Target, a DUF2188 domain-containing protein from Cupriavidus: MASKNIHVVPTYNGWAVQLEGGSGNEQRFTCQQHAIATGTEKAKRAKVELLIHGRDGQIHERNSFGQDTPDVQG

Starting antibody Fv, with heavy (HC) and light (LC) chains each numbered sequentially: VH: EVKLEESGGGLVQPGRSMKLSCVASGFTFSEKAMNWVRQSPEKGLEWIAQITLSAVGGETYYSDSVKGRFTISRDDSKSSVYLQMKNLRSEDMGIYYCTWFSGGKSNWGQGTSVTVSS VL: DVVMTQTPLSLPVSLGDQASISCRSSQSLVYEGEPTYLHWYLQKPGQSPKLLIHRVSNRASGVPDRFSGSGSGTDFTLKISRVEAEDLGVYFCSQFQNPPRTFGGGTKLELK

Structure prediction before any mutation:
């Protein structure tokens, strides 16, 4: 049982913060910046990566908060 | 080194089914949302379907023109994306590309041709 | 759906000319706190489309600096400062700010 990374993904009407692999149980936002803020706090608490997607559905930014994870800009 | 190779196109009668495949190499396939885009002389470039990363649930999205008839899927172990097309119509005719877009790079296959003969 | 209108449909040029291609969206592509997802592609004869410019003005990897993109809101422009033979083909703009992703009808850059 490993801690799962956190994703900020686009949705039809906005953005969502969700666990990696857990597509149906997520927090929704209208604004990407609010989703990123919430996702950042969750990733910090869990000491995992935060993966931020763009509107194209692709990962644009990857921020690490783990103890043994390499430093990343974030 | 990034390569996308579509296959499975050809001649098909209206109302019949066809499945397209796209095999990818040269990148981390599991980290890319994958798309199908078709091109016809009459309608130009049309986005058809997207499947997101498996890590975020592999959600699927479709254009209204194909919703209910086409199904996009992926198999990350084979670095492949598929398009199952059912109840084909003449307006579905065209060259089908599998694609992904990322930052300063875009990757399109060579395309596979679909001809719907009435 | 967001309609992308390109002008001109055909742009005859001589090698070395400056070329300018317009793309207009039926609604604004500006969202608070987000990049504008307006891209430009080139399709050379017999080839698949290739990305030239992403997010209005950012050149894709390997694209020469004679290509530039600009614009905001509903009006976007691709410029080629000195047309070369390898630049000939059909140019498309595309947006995916508002689902579904849509493409312009194309502008054929061709020799006079």

All structures and binding effects here are computed predictions, not experimental measurements.

## Mutant 1

What happens when the starting design, the first parent, takes HC Ala33Ile and LC Tyr31Arg?

The mutant scores far below the parent. HC Ala33 sits against target Gly57 and makes a backbone hydrogen bond to target Gln58, while LC Tyr31 rests on target Arg55. The mutant cannot be placed reliably. Crowding by isoleucine and repulsion between arginines are both plausible, but neither swap is isolated.

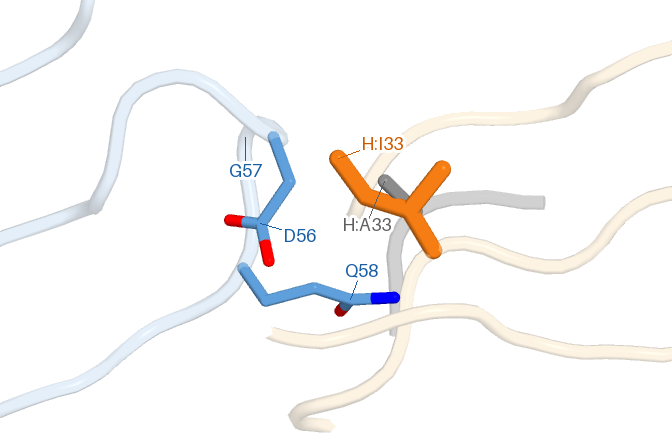
HC Ala33Ile near target Asp56, Gly57 and Gln58, with the old side chain gray, the new one orange and target residues blue. Dashes in these pictures mark polar contacts in a single prediction; the text follows the consensus of the predictions, so the two can differ.

## Mutant 2

How does LC Tyr31Asp, in CDR-L1, fare?

It scores about level with the parent and is not kept. Aspartate replaces ring packing on target Arg55 with a salt bridge, apparently an even trade.

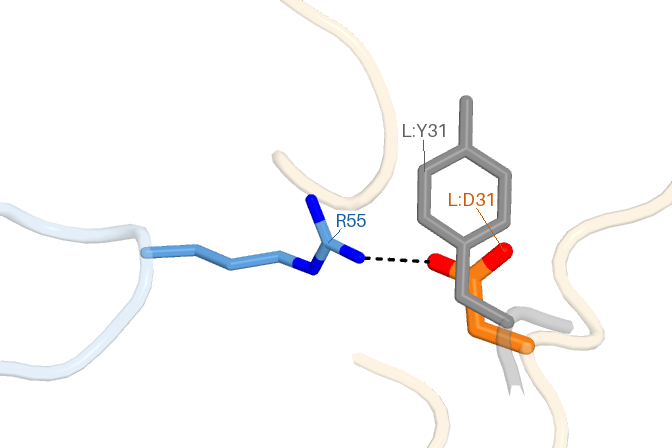
LC Tyr31Asp beside target Arg55.

## Mutant 3

What does HC Leu53Phe do in CDR-H2?

The calculation disfavors it. Leucine lies against target His53 and Ile59, whereas the mutant has no dependable pose. Both side chains are hydrophobic, so the ring's size or shape may be the difficulty.

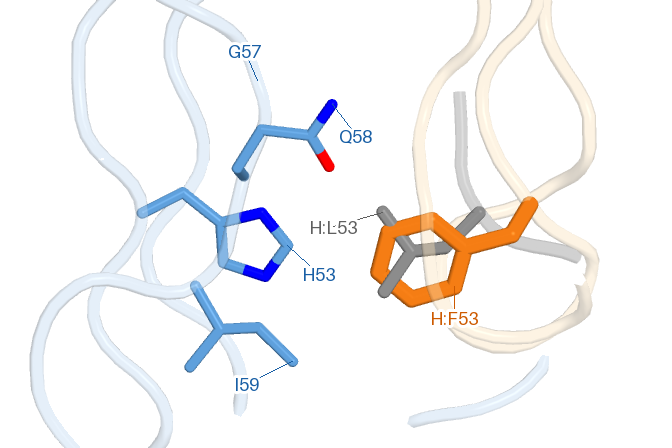
HC Leu53Phe with target His53, Gly57, Gln58 and Ile59.

## Mutant 4

What follows from combining HC Leu53Lys, HC Gly57Tyr and LC Tyr37Ile?

The combination is expected to reduce affinity greatly. Lysine brings charge to leucine's hydrophobic contact, and tyrosine adds bulk where glycine has no steady partner. Isoleucine removes a side chain that touches target Gly54, Arg55 and His60 and hydrogen-bonds to the Arg55 backbone. The new pose is uncertain, and any of these swaps could contribute.

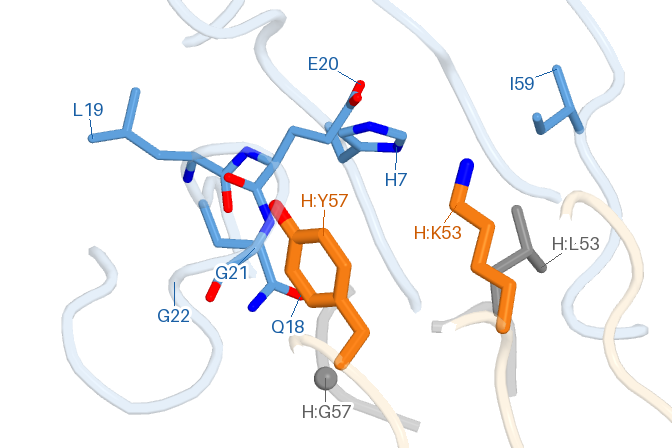
HC Leu53Lys and Gly57Tyr overlaid on the parent's pose, near target His7, Gln18 to Gly22 and Ile59.

## Mutant 5

What is the effect of HC Val56Gln, in CDR-H2?

It underperforms badly in silico. Valine nestles against target His7, Val9 and His53. No trustworthy pose emerges for glutamine, which is probably too long and polar for that patch.

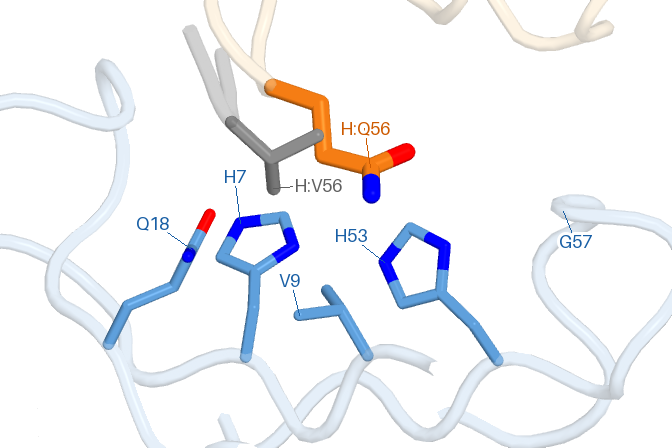
HC Val56Gln among target His7, Val9, Gln18 and His53.

## Mutant 6

And HC Val56Glu together with LC Phe96Leu?

This pair scores far below the parent. Glutamate puts a charge at valine's packing site, and leucine replaces a CDR-L3 ring lying on target Arg55 and Asp56. The new contacts are unresolved. Mutant 5 makes the HC swap a suspect without clearing the LC swap.

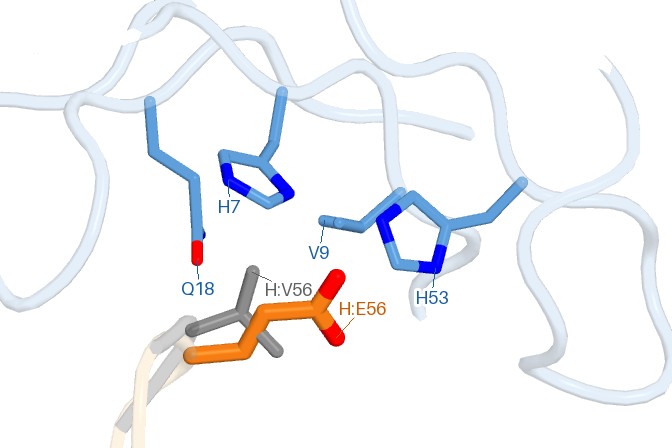
HC Val56Glu with target His7, Val9, Gln18 and His53.

## Mutant 7

How does HC Val56His compare with the parent?

It is expected to reduce affinity, so the starting design remains the parent. Again the pose is unreliable. Every replacement tried here is larger and more polar than valine, suggesting that the patch around target Val9 prefers a compact hydrophobic group.

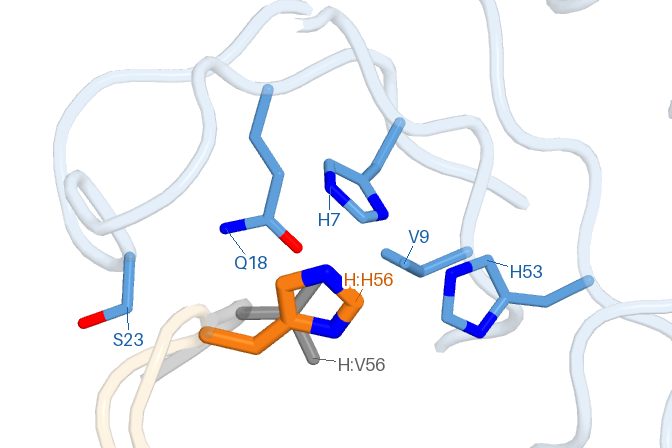
HC Val56His overlaid on the parent's pose, near target His7, Val9 and His53.

## Mutant 8

What comes of HC Gly103Glu and LC Gln97Met, one in each CDR3?

The pair is favored by the calculation and becomes the parent. HC Glu103 just reaches target His60, where glycine has no steady contact. LC Met97 makes a backbone hydrogen bond to target Arg55, which glutamine only grazes. Either or both may supply the gain.

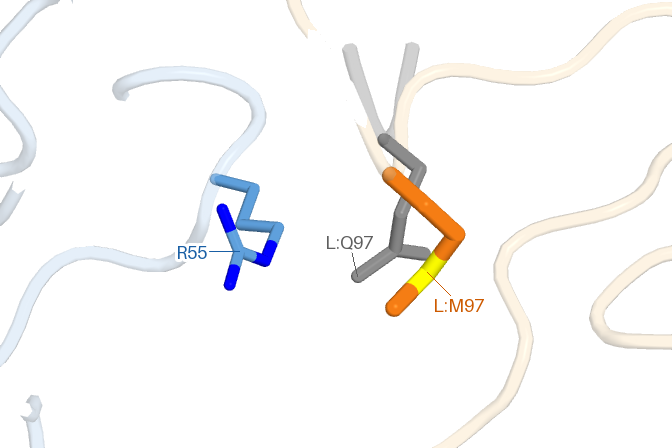
LC Gln97Met beside target Arg55.

## Mutant 9

What does HC Gly57Val, in CDR-H2, do to this parent?

The mutant scores below it, although valine packs against target Gly22, which glycine only brushes. The loop may need glycine's backbone freedom more than an extra contact.

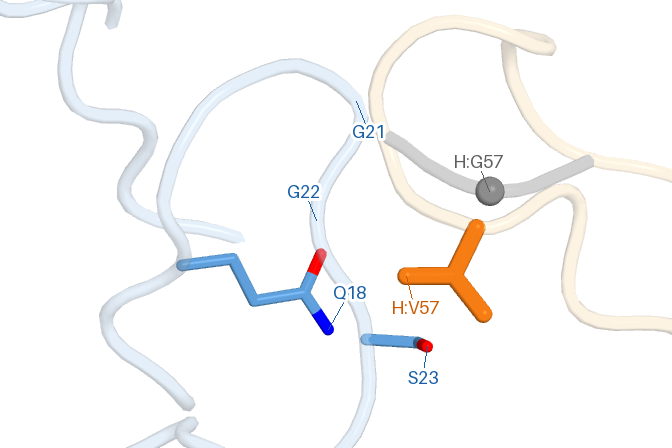
HC Gly57Val near target Gln18, Gly21, Gly22 and Ser23.

## Mutant 10

What about HC Gly57Gln with LC Tyr37Asp?

The pair underperforms in silico. Glutamine gains packing on target Gly22 and a hydrogen bond to its backbone, while aspartate gives up most of tyrosine's contact with target Arg55. Losing the glycine, the ring or both could explain the result.

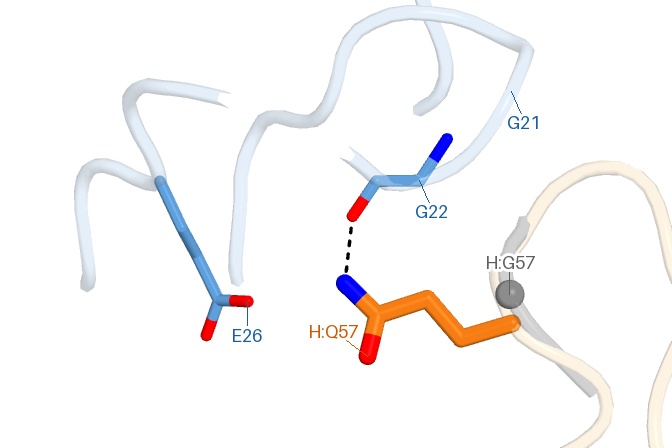
HC Gly57Gln near target Gly21, Gly22 and Glu26.

## Mutant 11

How does CDR-H3 respond to HC Phe101Gly?

The swap is expected to enhance affinity and is carried forward. Both residues only skim target Asp56 and Gln58, so the contact changes lie elsewhere. HC Ser102 now packs against target Gln58, and HC Glu103 settles on target His60 with a hydrogen bond, although LC Phe96 loses its packing on target Arg55. Removing a little-used ring seems to let the loop sit closer.

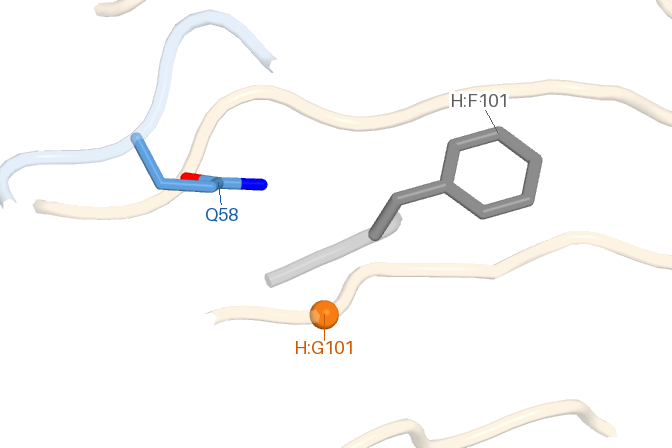
HC Phe101Gly beside target Gln58.

## Mutant 12

What if the same position then takes HC Gly101Asn?

The calculation is about indifferent, and glycine stays. Asparagine adds a backbone hydrogen bond to target Gln58 without net benefit, but a modest side chain appears to fit.

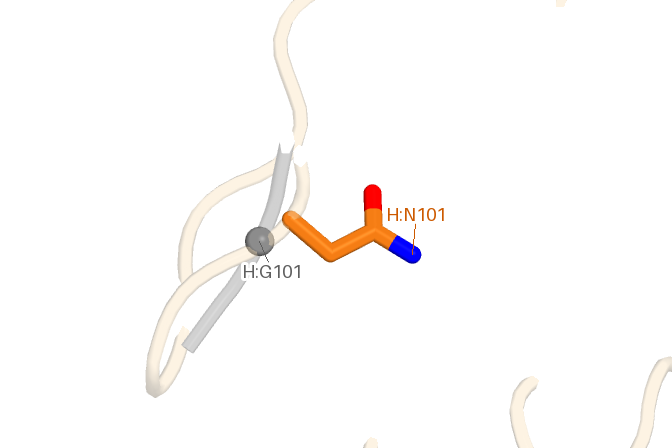
HC Gly101Asn, with no target residue close enough to draw.

## Mutant 13

What do LC Gly33Ser and LC Phe96His do together?

They score about the same as the parent and are not kept. Serine, like glycine, only grazes the target helix at Gln33. Histidine retains packing on target Asp56 and adds Arg55, while HC Ser102 gains a hydrogen bond to target Asp56. The contacts do not explain why no gain follows.

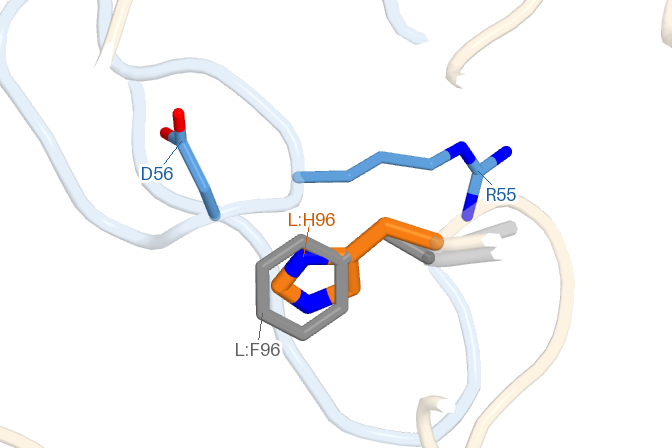
LC Phe96His with target Arg55 and Asp56.

## Mutant 14

How does HC Gly101Arg fare?

It is disfavored by the calculation. Arginine gains a salt bridge with target Asp56 and a backbone hydrogen bond to target Gln58, but HC Glu103 loses its packing and hydrogen bond with target His60. Bulk at HC position 101, whether phenylalanine or arginine, seems to disturb this neighbor in a way that glycine and asparagine do not.

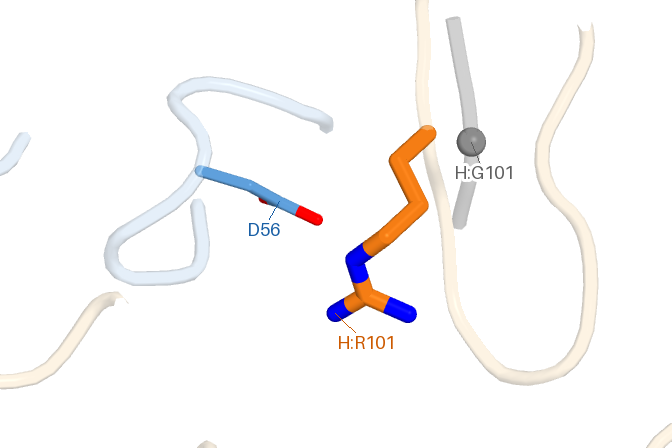
HC Gly101Arg beside target Asp56.

## Mutant 15

What results from LC Pro99Tyr, in CDR-L3?

It outperforms the parent in silico and replaces it. Proline has no steady partner, whereas tyrosine reaches target Thr11 and Tyr12. HC Tyr62 also gains a backbone hydrogen bond to target Tyr12, and LC Tyr37 meets target Asp56. The wider footprint apparently outweighs losing the salt bridge between HC Glu31 and target Arg62.

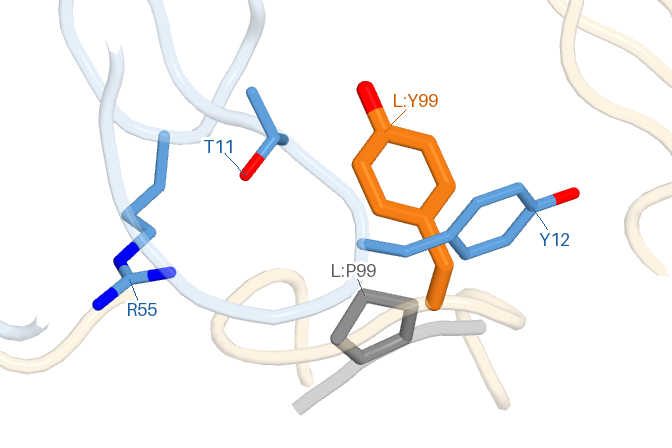
LC Pro99Tyr with target Thr11, Tyr12 and Arg55.

## Mutant 16

What is the joint effect of HC Ser102Ala, LC Phe96Met and LC Arg101Phe?

The mutant scores above the parent and is adopted. Alanine preserves packing on target Gln58, and methionine, like the ring before it, makes only glancing contact. LC Phe101 keeps arginine's packing on target Asp56 but lacks its hydrogen bond to the target Arg55 backbone.

Elsewhere, HC Glu31 regains its salt bridge and LC Glu34 gains packing on target Arg55. HC Ala33 and HC Tyr61 stop packing against target Gly57 and Tyr12, respectively, and HC Val56 loses a backbone hydrogen bond to target Gln18. These mixed shifts give no clear explanation, and no single swap can take the credit.

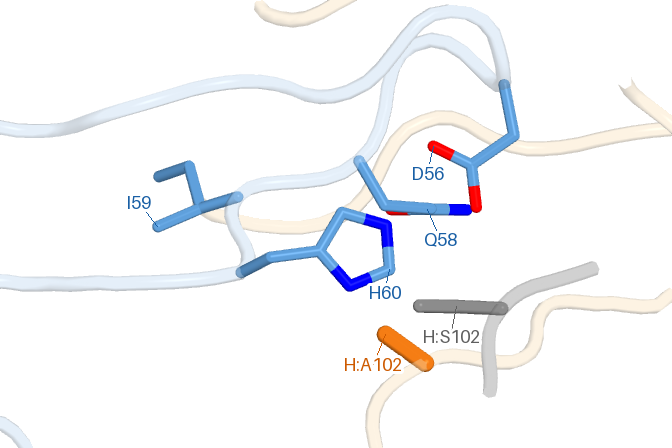
HC Ser102Ala with target Asp56, Gln58, Ile59 and His60.

## What the target wants

Mutant 16 is the best design overall and scores far above the start: VH: EVKLEESGGGLVQPGRSMKLSCVASGFTFSEKAMNWVRQSPEKGLEWIAQITLSAVGGETYYSDSVKGRFTISRDDSKSSVYLQMKNLRSEDMGIYYCTWGAEGKSNWGQGTSVTVSS VL: DVVMTQTPLSLPVSLGDQASISCRSSQSLVYEGEPTYLHWYLQKPGQSPKLLIHRVSNRASGVPDRFSGSGSGTDFTLKISRVEAEDLGVYFCSQMMNYPFTFGGGTKLELK

It carries HC Phe101Gly, Ser102Ala and Gly103Glu, with LC Phe96Met, Gln97Met, Pro99Tyr and Arg101Phe, and its interface is modelled with confidence.

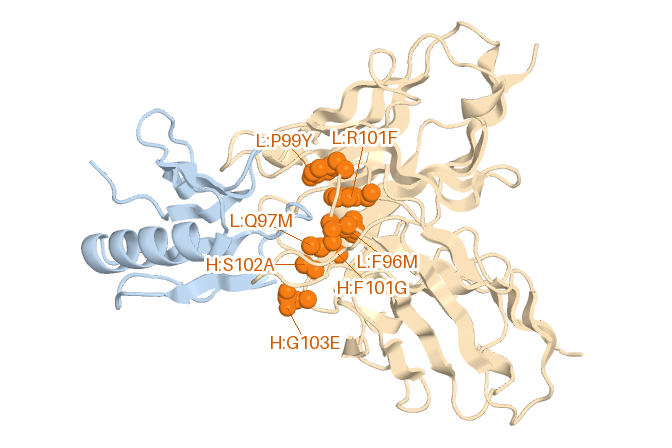
The final complex, with the target pale blue, the binder pale orange and side chains that differ from the start as orange spheres.

The predictions favor a binder that surrounds the target loop from Gly54 to Ile59. Target Arg55 is held by acidic LC Glu34 and aromatic LC Tyr37 and Tyr31, with aspartate an equal alternative at LC position 31. HC Gln50 hydrogen-bonds to the backbone of target Asp56, and the backbone of HC Ala33 to target Gln58. Acidic HC Glu103 and Glu31 engage target His60 and Arg62.

In CDR-H2, they favor aliphatic HC Leu53 and Val56 against target His7, Val9, His53 and Ile59, with glycine at HC position 57. They also favor a small residue at HC position 101 and tyrosine at LC position 99, although that ring's packing is not among the final model's steady contacts.

The predictions argue against larger or polar replacements in the CDR-H2 patch and against bulk at HC position 101. They also suggest caution with HC Ala33 and LC Tyr37, changed only in disfavored combinations. A new contact, even a salt bridge, has to be weighed against what its neighbors lose.